Fitting a minibinder to the helices of MED11

How can a small protein cover a long strip of greasy helical surface while accommodating the charged side chains along its edges? That is the problem posed by this site on Mediator of RNA polymerase II transcription subunit 11 (MED11). The starting design is a 92-residue minibinder that lays two helices against it. All structures and outcomes here are computed, with no affinity measurements behind them.

Target sequence: MATYSLANERLRALEDIEREIGAILQNAGTVILELSKEKTNERLLDRQAAAFTASVQHVEAELSAQIRYLTQVATGQPHEGSSYSSRKDCQMALKRVDYARLKLSDVARTCEQMLEN

Starting binder sequence: MSKKEKKKKKKKKSNKKKIKRLKKLIEPAAKALERTDKRIEDVKKLIEKAKGDEELLELLKEDLDLFKFLREILQDIFDVFFDIAEKIKKKI

Predicted complex (target, then binder):
Amino acid sequence: MATYSLANERLRALEDIEREIGAILQNAGTVILELSKEKTNERLLDRQAAAFTASVQHVEAELSAQIRYLTQVATGQPHEGSSYSSRKDCQMALKRVDYARLKLSDVARTCEQMLEN
Amino acid sequence: MSKKEKKKKKKKKSNKKKIKRLKKLIEPAAKALERTDKRIEDVKKLIEKAKGDEELLELLKEDLDLFKFLREILQDIFDVFFDIAEKIKKKI
């Protein structure tokens, strides 16, 4: 009973981490698009740079917290089904982040083409 | 100073500002890459200690995969920012 509750908490944390990684990519794309402009919104760029740093630090902290939690679990009790289910959900979320990676690459290519003028 | 010379000087000053702002993103990305590499090594050591506990091992491998993925994303972002900054520098 308690093991099912802990598995759900971990799954939710991993989903939040993956969502935030996607947000980091979107943030980077936003910065690149703004930099491609002749006149840039400096306030937006400063806000986006701070958000980038904060999100990266937050993801690192959340992943580290998951590791510390796992190392502090003293028992070897198996979580039948929960590891398998968590892995499938991570793979689906990683596919969504892959789309964001392709978008970032496209935005970067557009920015480089604009800079050639 | 002609109109053409004023426009060129204004664009060069704008490009210098863009490089400075990109540096503010490149430096944190590089530091995050270093920290992420250390975390990956830490998790690999924990995986070695977890032999014999198959469920803990699988959970640690999930976390290792996420750290490796974070590293890939940070490397991609760093490379994009660095390449754009270098391209702007060549125009100055």
């Amino acid at each position: 009973m308690a093991t099912y509750s802990l598995a759900n908490e971990r799954l939710r944390a991993l989903e939040d981490i993956e969502r935030e990684i996607g947000a980091i990519l979107q943030n980077a794309g936003t910065v690149i698009l703004e930099l491609s402009k002749e006149k840039t919104n400096e306030r937006l760029l400063d806000r986006q740079a701070a958000a980038f740093t904060a999100s990266v630090q937050h993801v690192e902290a959340e992943l580290s917290a998951q590791i510390r939690y796992l190392t502090q679990v003293a028992t070897g009790q198996p979580h039948e089904g929960s590891s398998y289910s968590s892995r499938k959900d991570c793979q689906m979320a990683l596919k969504r982040v892959d789309y964001a990676r392709l978008k970032l690459s496209d935005v970067a290519r557009t920015c480089e083409q604009m800079l050639e003028n | 100073m002609s109109k053409k010379e004023k426009k060129k000087k204004k664009k060069k000053k704008s490009n210098k500002k863009k490089i400075k702002r990109l540096k503010k993103l490149i430096e944190p990305a590089a530091k995050a890459l270093e920290r992420t590499d250390k975390r990956i090594e830490d998790v690999k050591k924990l995986i070695e200690k977890a032999k014999g506990d198959e469920e803990l091992l699988e959970l640690l491998k999930e976390d290792l995969d996420l750290f490796k993925f974070l590293r890939e994303i940070l490397q991609d972002i760093f490379d994009v920012f660095f390449d754009i900054a270098e391209k702007i520098k060549k125009k100055i």

Each candidate makes substitutions in the running best, which at first is the starting design.

What happens with Leu56Met, Leu59Val, Glu62Pro and Phe67Thr? The set is predicted to be neutral and is not kept. Binder Met56 and Thr67 only graze target residues that their predecessors leaned on. Binder positions 62 and 63 lose their salt bridges to target Arg10, while Pro62 meets target Arg87 and Cys90. The contacts do not explain why the losses cost so little.

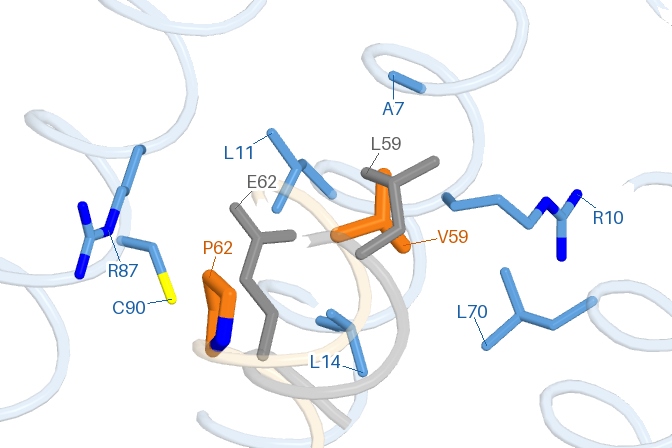
Glu62Pro and Leu59Val near target Arg10, Leu70, Arg87 and Cys90, with old side chains in gray, new ones in orange and target residues in blue. Dashes in these pictures mark polar contacts in a single prediction; the discussion ignores those that don't recur across predictions.

How do Leu46Ser, Ile73Thr, Ile77Phe and Lys87Tyr fare together? Computed binding goes down sharply, and the candidate is dropped. The model cannot place this binder reliably, so its new contacts are unknown. Binder Ile73 and Ile77 had covered a nonpolar patch including target Ile21, Leu25, Ala28 and Phe52. Adding polarity and bulk there could spoil the fit, though no single substitution can be blamed.

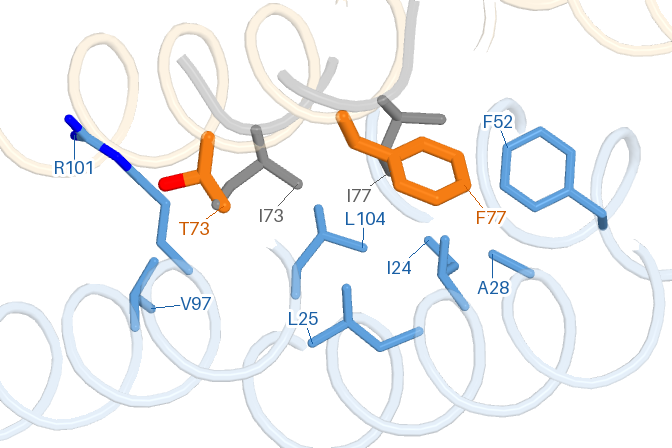
Ile77Phe and Ile73Thr with target Leu25, Ala28, Phe52 and Arg101.

What about Glu62Leu with Phe69Trp? The pair underperforms in silico and is set aside. Binder Leu62 gives up the salt bridge to target Arg10 for contact with target Ser86, Arg87 and Cys90. The larger Trp69 reaches no new partners, and neighboring binder Leu70 loses target Ile21, which may indicate crowding.

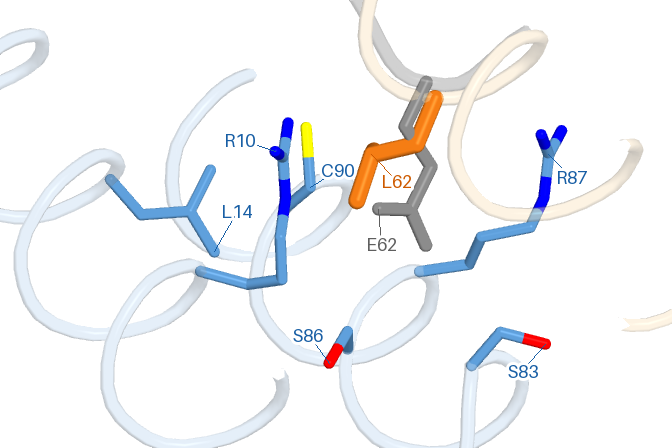
Glu62Leu among target Arg10, Ser86, Arg87 and Cys90.

Do Lys17Arg, Lys18Asn, Glu72Trp and Val80Ile change the picture? Computed binding hardly moves, so the running best stands. Binder Arg17 forms a salt bridge with target Glu42, and Ile80 adds contact with target Leu104. However, binder Asn18 lacks the lysine's hydrogen bonds to the target backbone, and Trp72 lies against target Arg101 without pairing with its charge. Gains and losses may cancel.

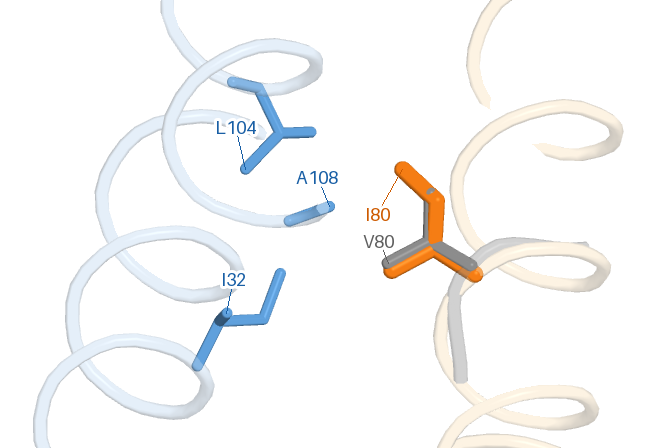
Val80Ile beside target Ile32, Leu104 and Ala108.

What follows from Arg21Ile and Ile73Val? They are predicted to stabilize the complex, and this candidate becomes the running best. Binder position 21 surrenders salt bridges to target Glu42 and Asp46 but still touches target Leu45. The smaller Val73 keeps target Ile21 and Leu25 while withdrawing from target Arg101. Exposed salt bridges compete with water and can be worth little, so a compact nonpolar fit may count for more, although the contacts show no obvious gain.

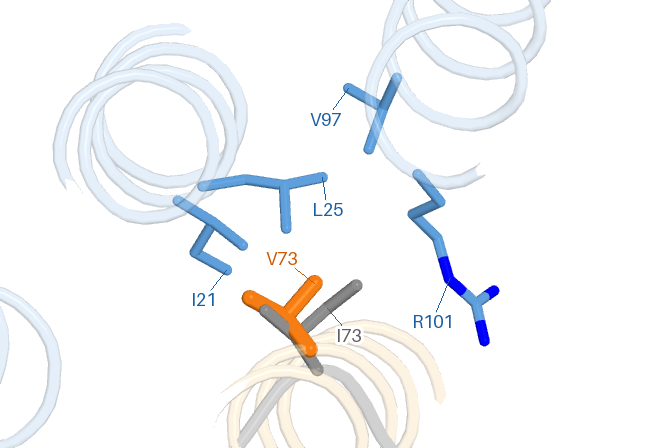
Ile73Val with target Ile21, Leu25, Val97 and Arg101.

Where do Glu72Phe and Asp83Ser lead? They are predicted to be neutral and are not adopted. Binder Phe72 trades a salt bridge with target Arg101 for simple contact. Binder Ser83 turns a close approach of like charges into a hydrogen bond with target Glu112, perhaps offsetting that loss.

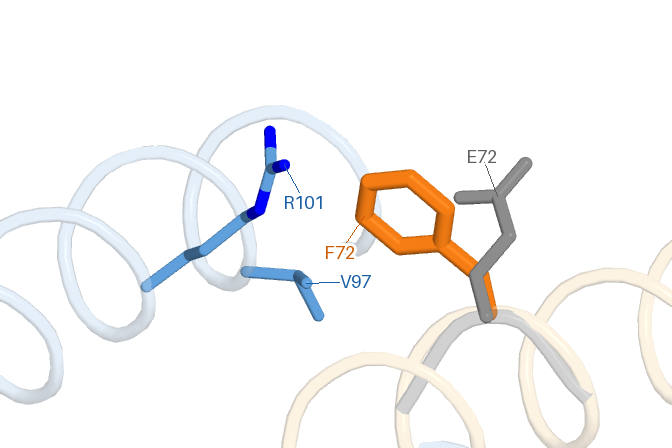
Glu72Phe next to target Val97 and Arg101.

What is the effect of Leu59Asp with Asp63Val? Computed binding goes up, and both enter the running best. Binder Asp59 forms salt bridges with target Arg10 and Arg87, while binder positions 62 and 63 release Arg10. Val63 sits loosely beside target Leu63, Gln66, Ile67 and Leu70. The pair plausibly works by moving an acid toward the arginines and away from a mostly greasy surface.

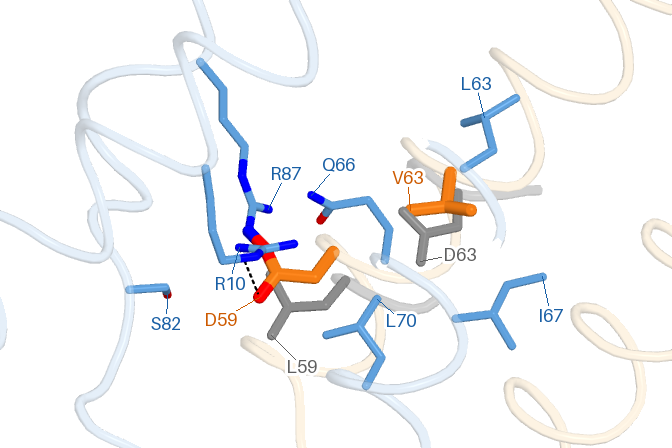
Leu59Asp and Asp63Val with target Arg10, Leu63, Ile67, Leu70 and Arg87.

How does the binder respond to Phe69Leu, Leu70Phe, Val80Ile and Lys87Ile? The candidate outperforms the running best in silico and replaces it. Binder Phe70 retains target Ile21 and Val59 and extends to Val56, Glu60 and Leu63, while binder Leu69 shifts from target Ile21 toward Leu94. Binder Ile80 adds target Leu104, and Ile87 exchanges a salt bridge with target Glu112 for contact spanning Glu112, Leu115 and Glu116. Broader nonpolar coverage is the likely reason, but the credit belongs to the group.

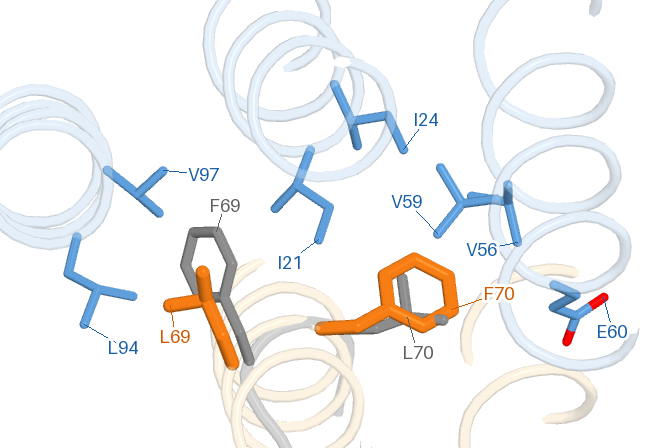
Leu70Phe and Phe69Leu among target Ile21, Val56, Val59, Leu94 and Val97.

What comes of Lys18Phe and Glu72Arg? The pair is predicted to be deleterious and is discarded. Binder Phe18 gains target Thr40 but cannot hydrogen-bond to the backbone of target Leu35 as lysine did. Binder Arg72 pairs with target Asp98, yet now puts a positive charge beside target Arg101, its position's former salt-bridge partner. Either change could account for the decline.

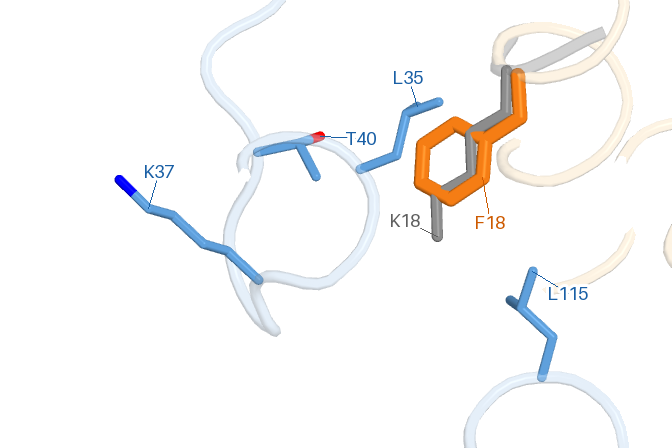
Lys18Phe near target Leu35, Lys37 and Thr40.

What do Glu62Lys, Leu66Met, Glu72Asp and Phe81Arg do? Computed binding goes down, and none is retained. Binder Lys62 finds target Ser86, and Met66 adds target Ile17 and Glu18. But the shorter Asp72 loses target Arg101, and Arg81 abandons the patch of target Ala28, Val31, Ile32 and Leu35 that phenylalanine covered. Uncovering that hydrophobic surface is a plausible cost.

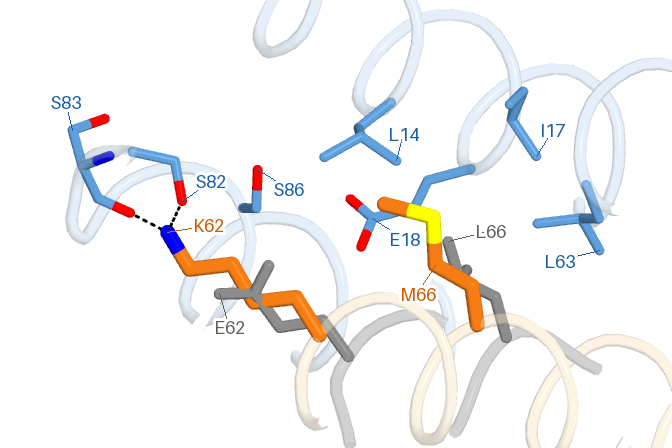
Leu66Met and Glu62Lys with target Leu14, Ile17, Glu18, Leu63 and Ser86.

How does the combination of Val43Tyr, Glu55Arg, Glu62Asn and Lys91Arg compare? It performs about equally in silico and is not kept. Binder Tyr43 meets target Ile67 as valine did. Binder Arg55 reaches target Ser82, Asn62 hydrogen-bonds to target Arg87, and Arg91 adds a bond to the backbone of target Glu116. These additions involve a loop and the chain end, where flexibility may limit their value.

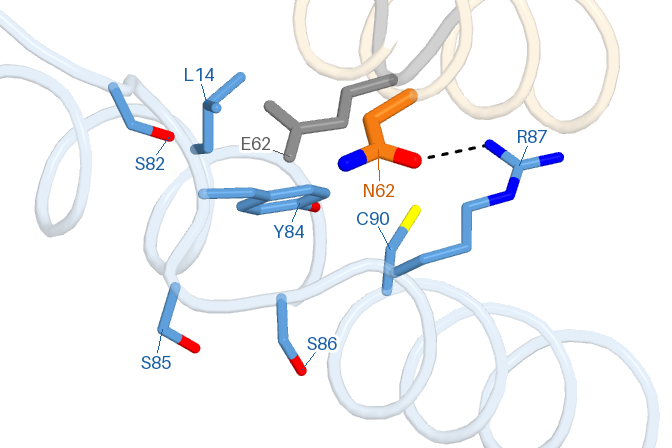
Glu62Asn beside target Tyr84, Arg87 and Cys90.

What results from Glu62Leu with Leu69Phe? The prediction is neutral, leaving the running best in place. Binder Leu62 settles against target Leu14, Arg87 and Cys90, replacing a glutamate that by now makes little contact. The restored Phe69 adds target Ile21, Asp98 and Arg101. More contact brings no predicted reward here, which also suggests that Phe69Leu was not essential to the earlier gain.

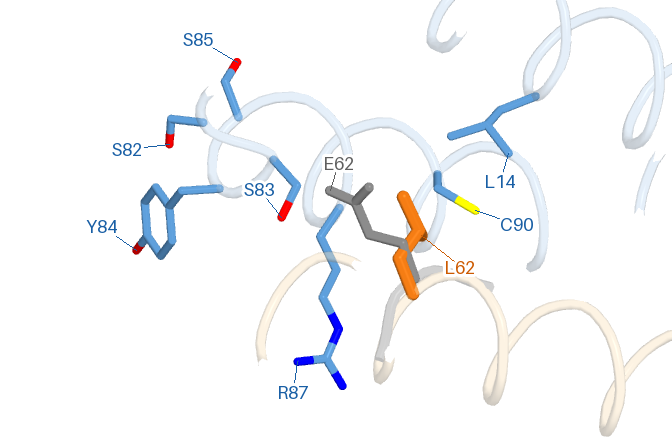
Glu62Leu with target Leu14, Tyr84, Arg87 and Cys90.

And if Glu62Leu accompanies Ile21Thr? Computed binding stays level, and the pair is passed over. Binder Leu62 makes the same contacts again, while Thr21 keeps target Leu45 and lets go of Asp46. Apparently binder position 21 can accept a smaller, more polar side chain.

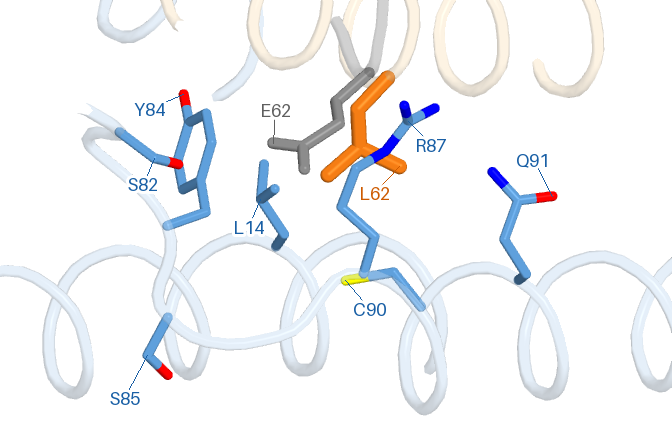
Glu62Leu near target Leu14, Arg87, Cys90 and Gln91.

What do Glu58Leu and Ile88Gly bring? They are predicted to destabilize the complex and are rejected. Binder Leu58 picks up target Tyr84, but Gly88 has no side chain to cover target Leu115. Nearby binder Ile80 and Ile84 both lose target Ile32. Glycine favors helices poorly, so this end of the binder may be loosening.

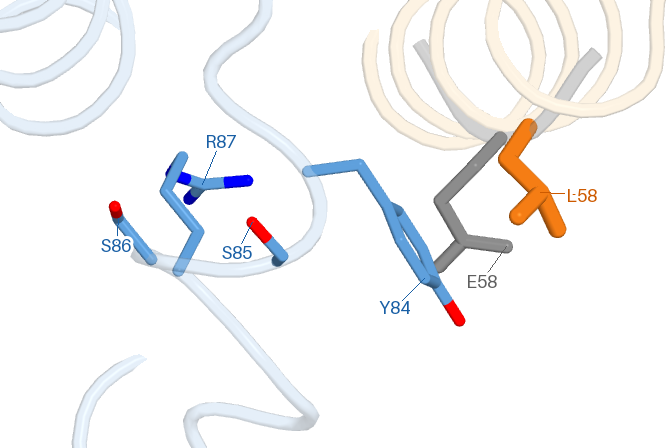
Glu58Leu alongside target Tyr84, Ser85, Ser86 and Arg87.

How do Leu22Tyr and Ile77Arg affect the complex? This candidate underperforms by a wide margin in silico and is dropped. Binder Tyr22 still meets target Leu35. Arg77 keeps target Phe52 but loses Ala28, and binder Leu25 slips off target Phe52. Burying a charge without a partner in this nonpolar patch is the likelier problem, though the tyrosine may contribute.

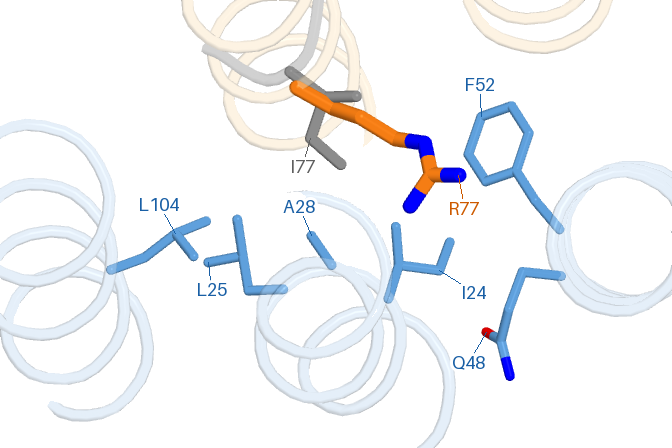
Ile77Arg among target Ile24, Leu25, Ala28 and Phe52.

Does anything shift with Leu46Glu and Phe67Leu? They are predicted to be neutral, and neither is carried forward. Binder Glu46 still touches target Thr71, while Leu67 holds target Leu63 but no longer reaches Ile67. As in the first candidate, the ring at binder position 67 appears dispensable.

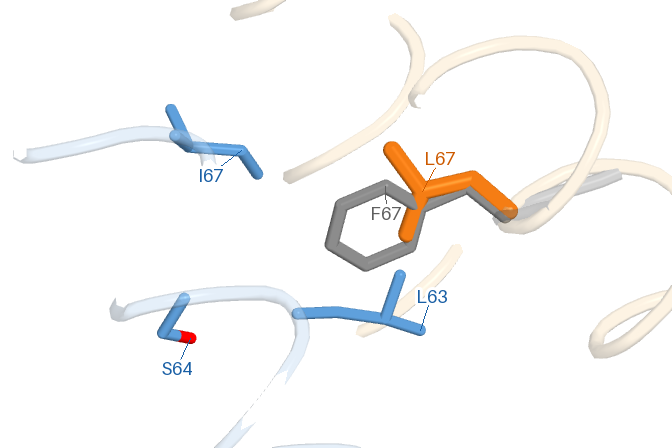
Phe67Leu with target Leu63, Ser64 and Ile67.

What about Ile21Met, Arg39Tyr, Leu46Asn and Leu60Lys? Computed binding is essentially unchanged, and so is the running best. Binder Met21 and Lys60 preserve their predecessors' contacts, and Asn46 hydrogen-bonds to target Thr71. Binder Tyr39 loses a hydrogen bond to target Ser64 and contact with Ile67, but also removes a positive charge near target Arg68. These exchanges may balance.

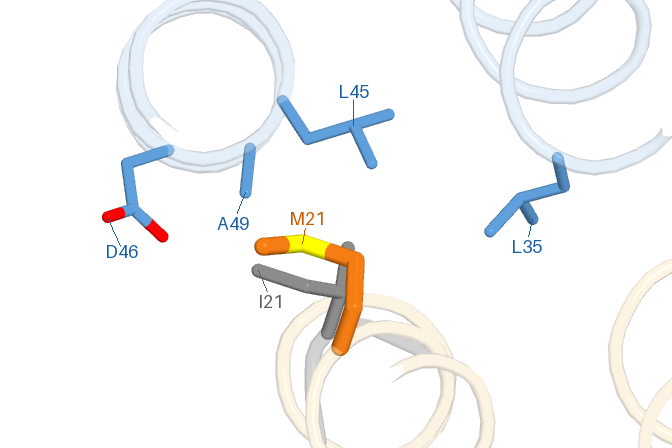
Ile21Met near target Leu35, Leu45, Asp46 and Ala49.

How do Lys17Asn and Lys18Val perform? They roughly match the running best in silico and are not adopted. Binder Asn17 replaces the salt bridge to target Glu42 with a hydrogen bond, and Val18 moves from target Leu35 to Thr40 and Leu45. The lost hydrogen bond of binder Lys18 thus seems, on its own, a weak explanation for the decline with Lys18Phe and Glu72Arg.

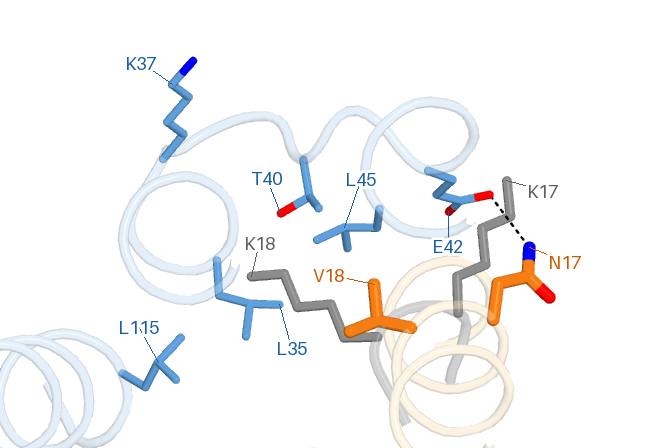
Lys18Val and Lys17Asn with target Leu35, Thr40, Glu42 and Leu45.

What happens with Ile21Tyr and Ile87His? The pair is predicted to be deleterious and is not kept. Binder Tyr21 adds bulk while meeting the same target Leu45 and Asp46. Binder His87 loses target Leu115 and only brushes Glu112 and Glu116. That thinner coverage may explain the drop, though the effect of the tyrosine cannot be separated out.

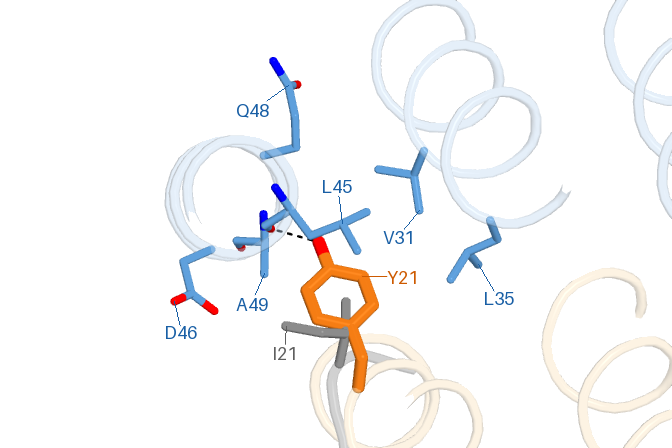
Ile21Tyr among target Val31, Leu35, Leu45, Asp46 and Ala49.

The overall best carries Arg21Ile, Leu59Asp, Asp63Val, Phe69Leu, Leu70Phe, Ile73Val, Val80Ile and Lys87Ile. It far outperforms the starting design in silico, and its interface is modelled with confidence.

Final binder sequence: MSKKEKKKKKKKKSNKKKIKILKKLIEPAAKALERTDKRIEDVKKLIEKAKGDEELLEDLKEVLDLFKLFREVLQDIFDIFFDIAEIIKKKI

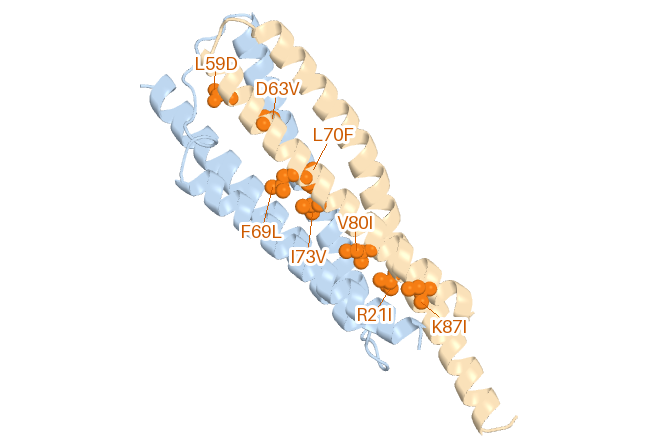
The whole final complex, with the target in pale blue, the binder in pale orange and the side chains that differ from the start as orange spheres.

What does this target want from a binder? The predictions favor a continuous nonpolar stripe along the binder's second helix, although grouped substitutions make each position's share an inference. That means phenylalanine at 70 against target Ile21, Val56 and Val59, valine at 73 over target Ile21 and Leu25, and isoleucine at 77 against target Ala28 and Phe52. Further along, they favor phenylalanine at 81 and isoleucines at 80 and 84 around target Ile32, then isoleucines at 87 and 88 over target Leu115. On the first helix, the binder's leucines at 22 and 25 cover target Leu35 and Phe52, and a modest uncharged side chain at 21 suits target Leu45.

At the edges, the predictions favor binder aspartate at 59 facing target Arg10, together with valine at 63. Binder glutamate at 72 suits target Arg101, although aromatic replacements appear tolerated. Extra contacts from binder position 62 bring no evident benefit, and positions 17, 46 and 67 seem permissive.

The choices to avoid all come from candidates whose computed binding falls. They include arginine at binder position 77 or 81, added bulk at 77, polar residues at 73 or 87, and glycine at 88. Large rings at 18, 21 or 22, tryptophan at 69, and arginine or aspartate at 72 also call for caution. Above all, the predictions favor keeping unpaired charge out of the hydrophobic stripe and placing it at the margin, where the target offers a partner.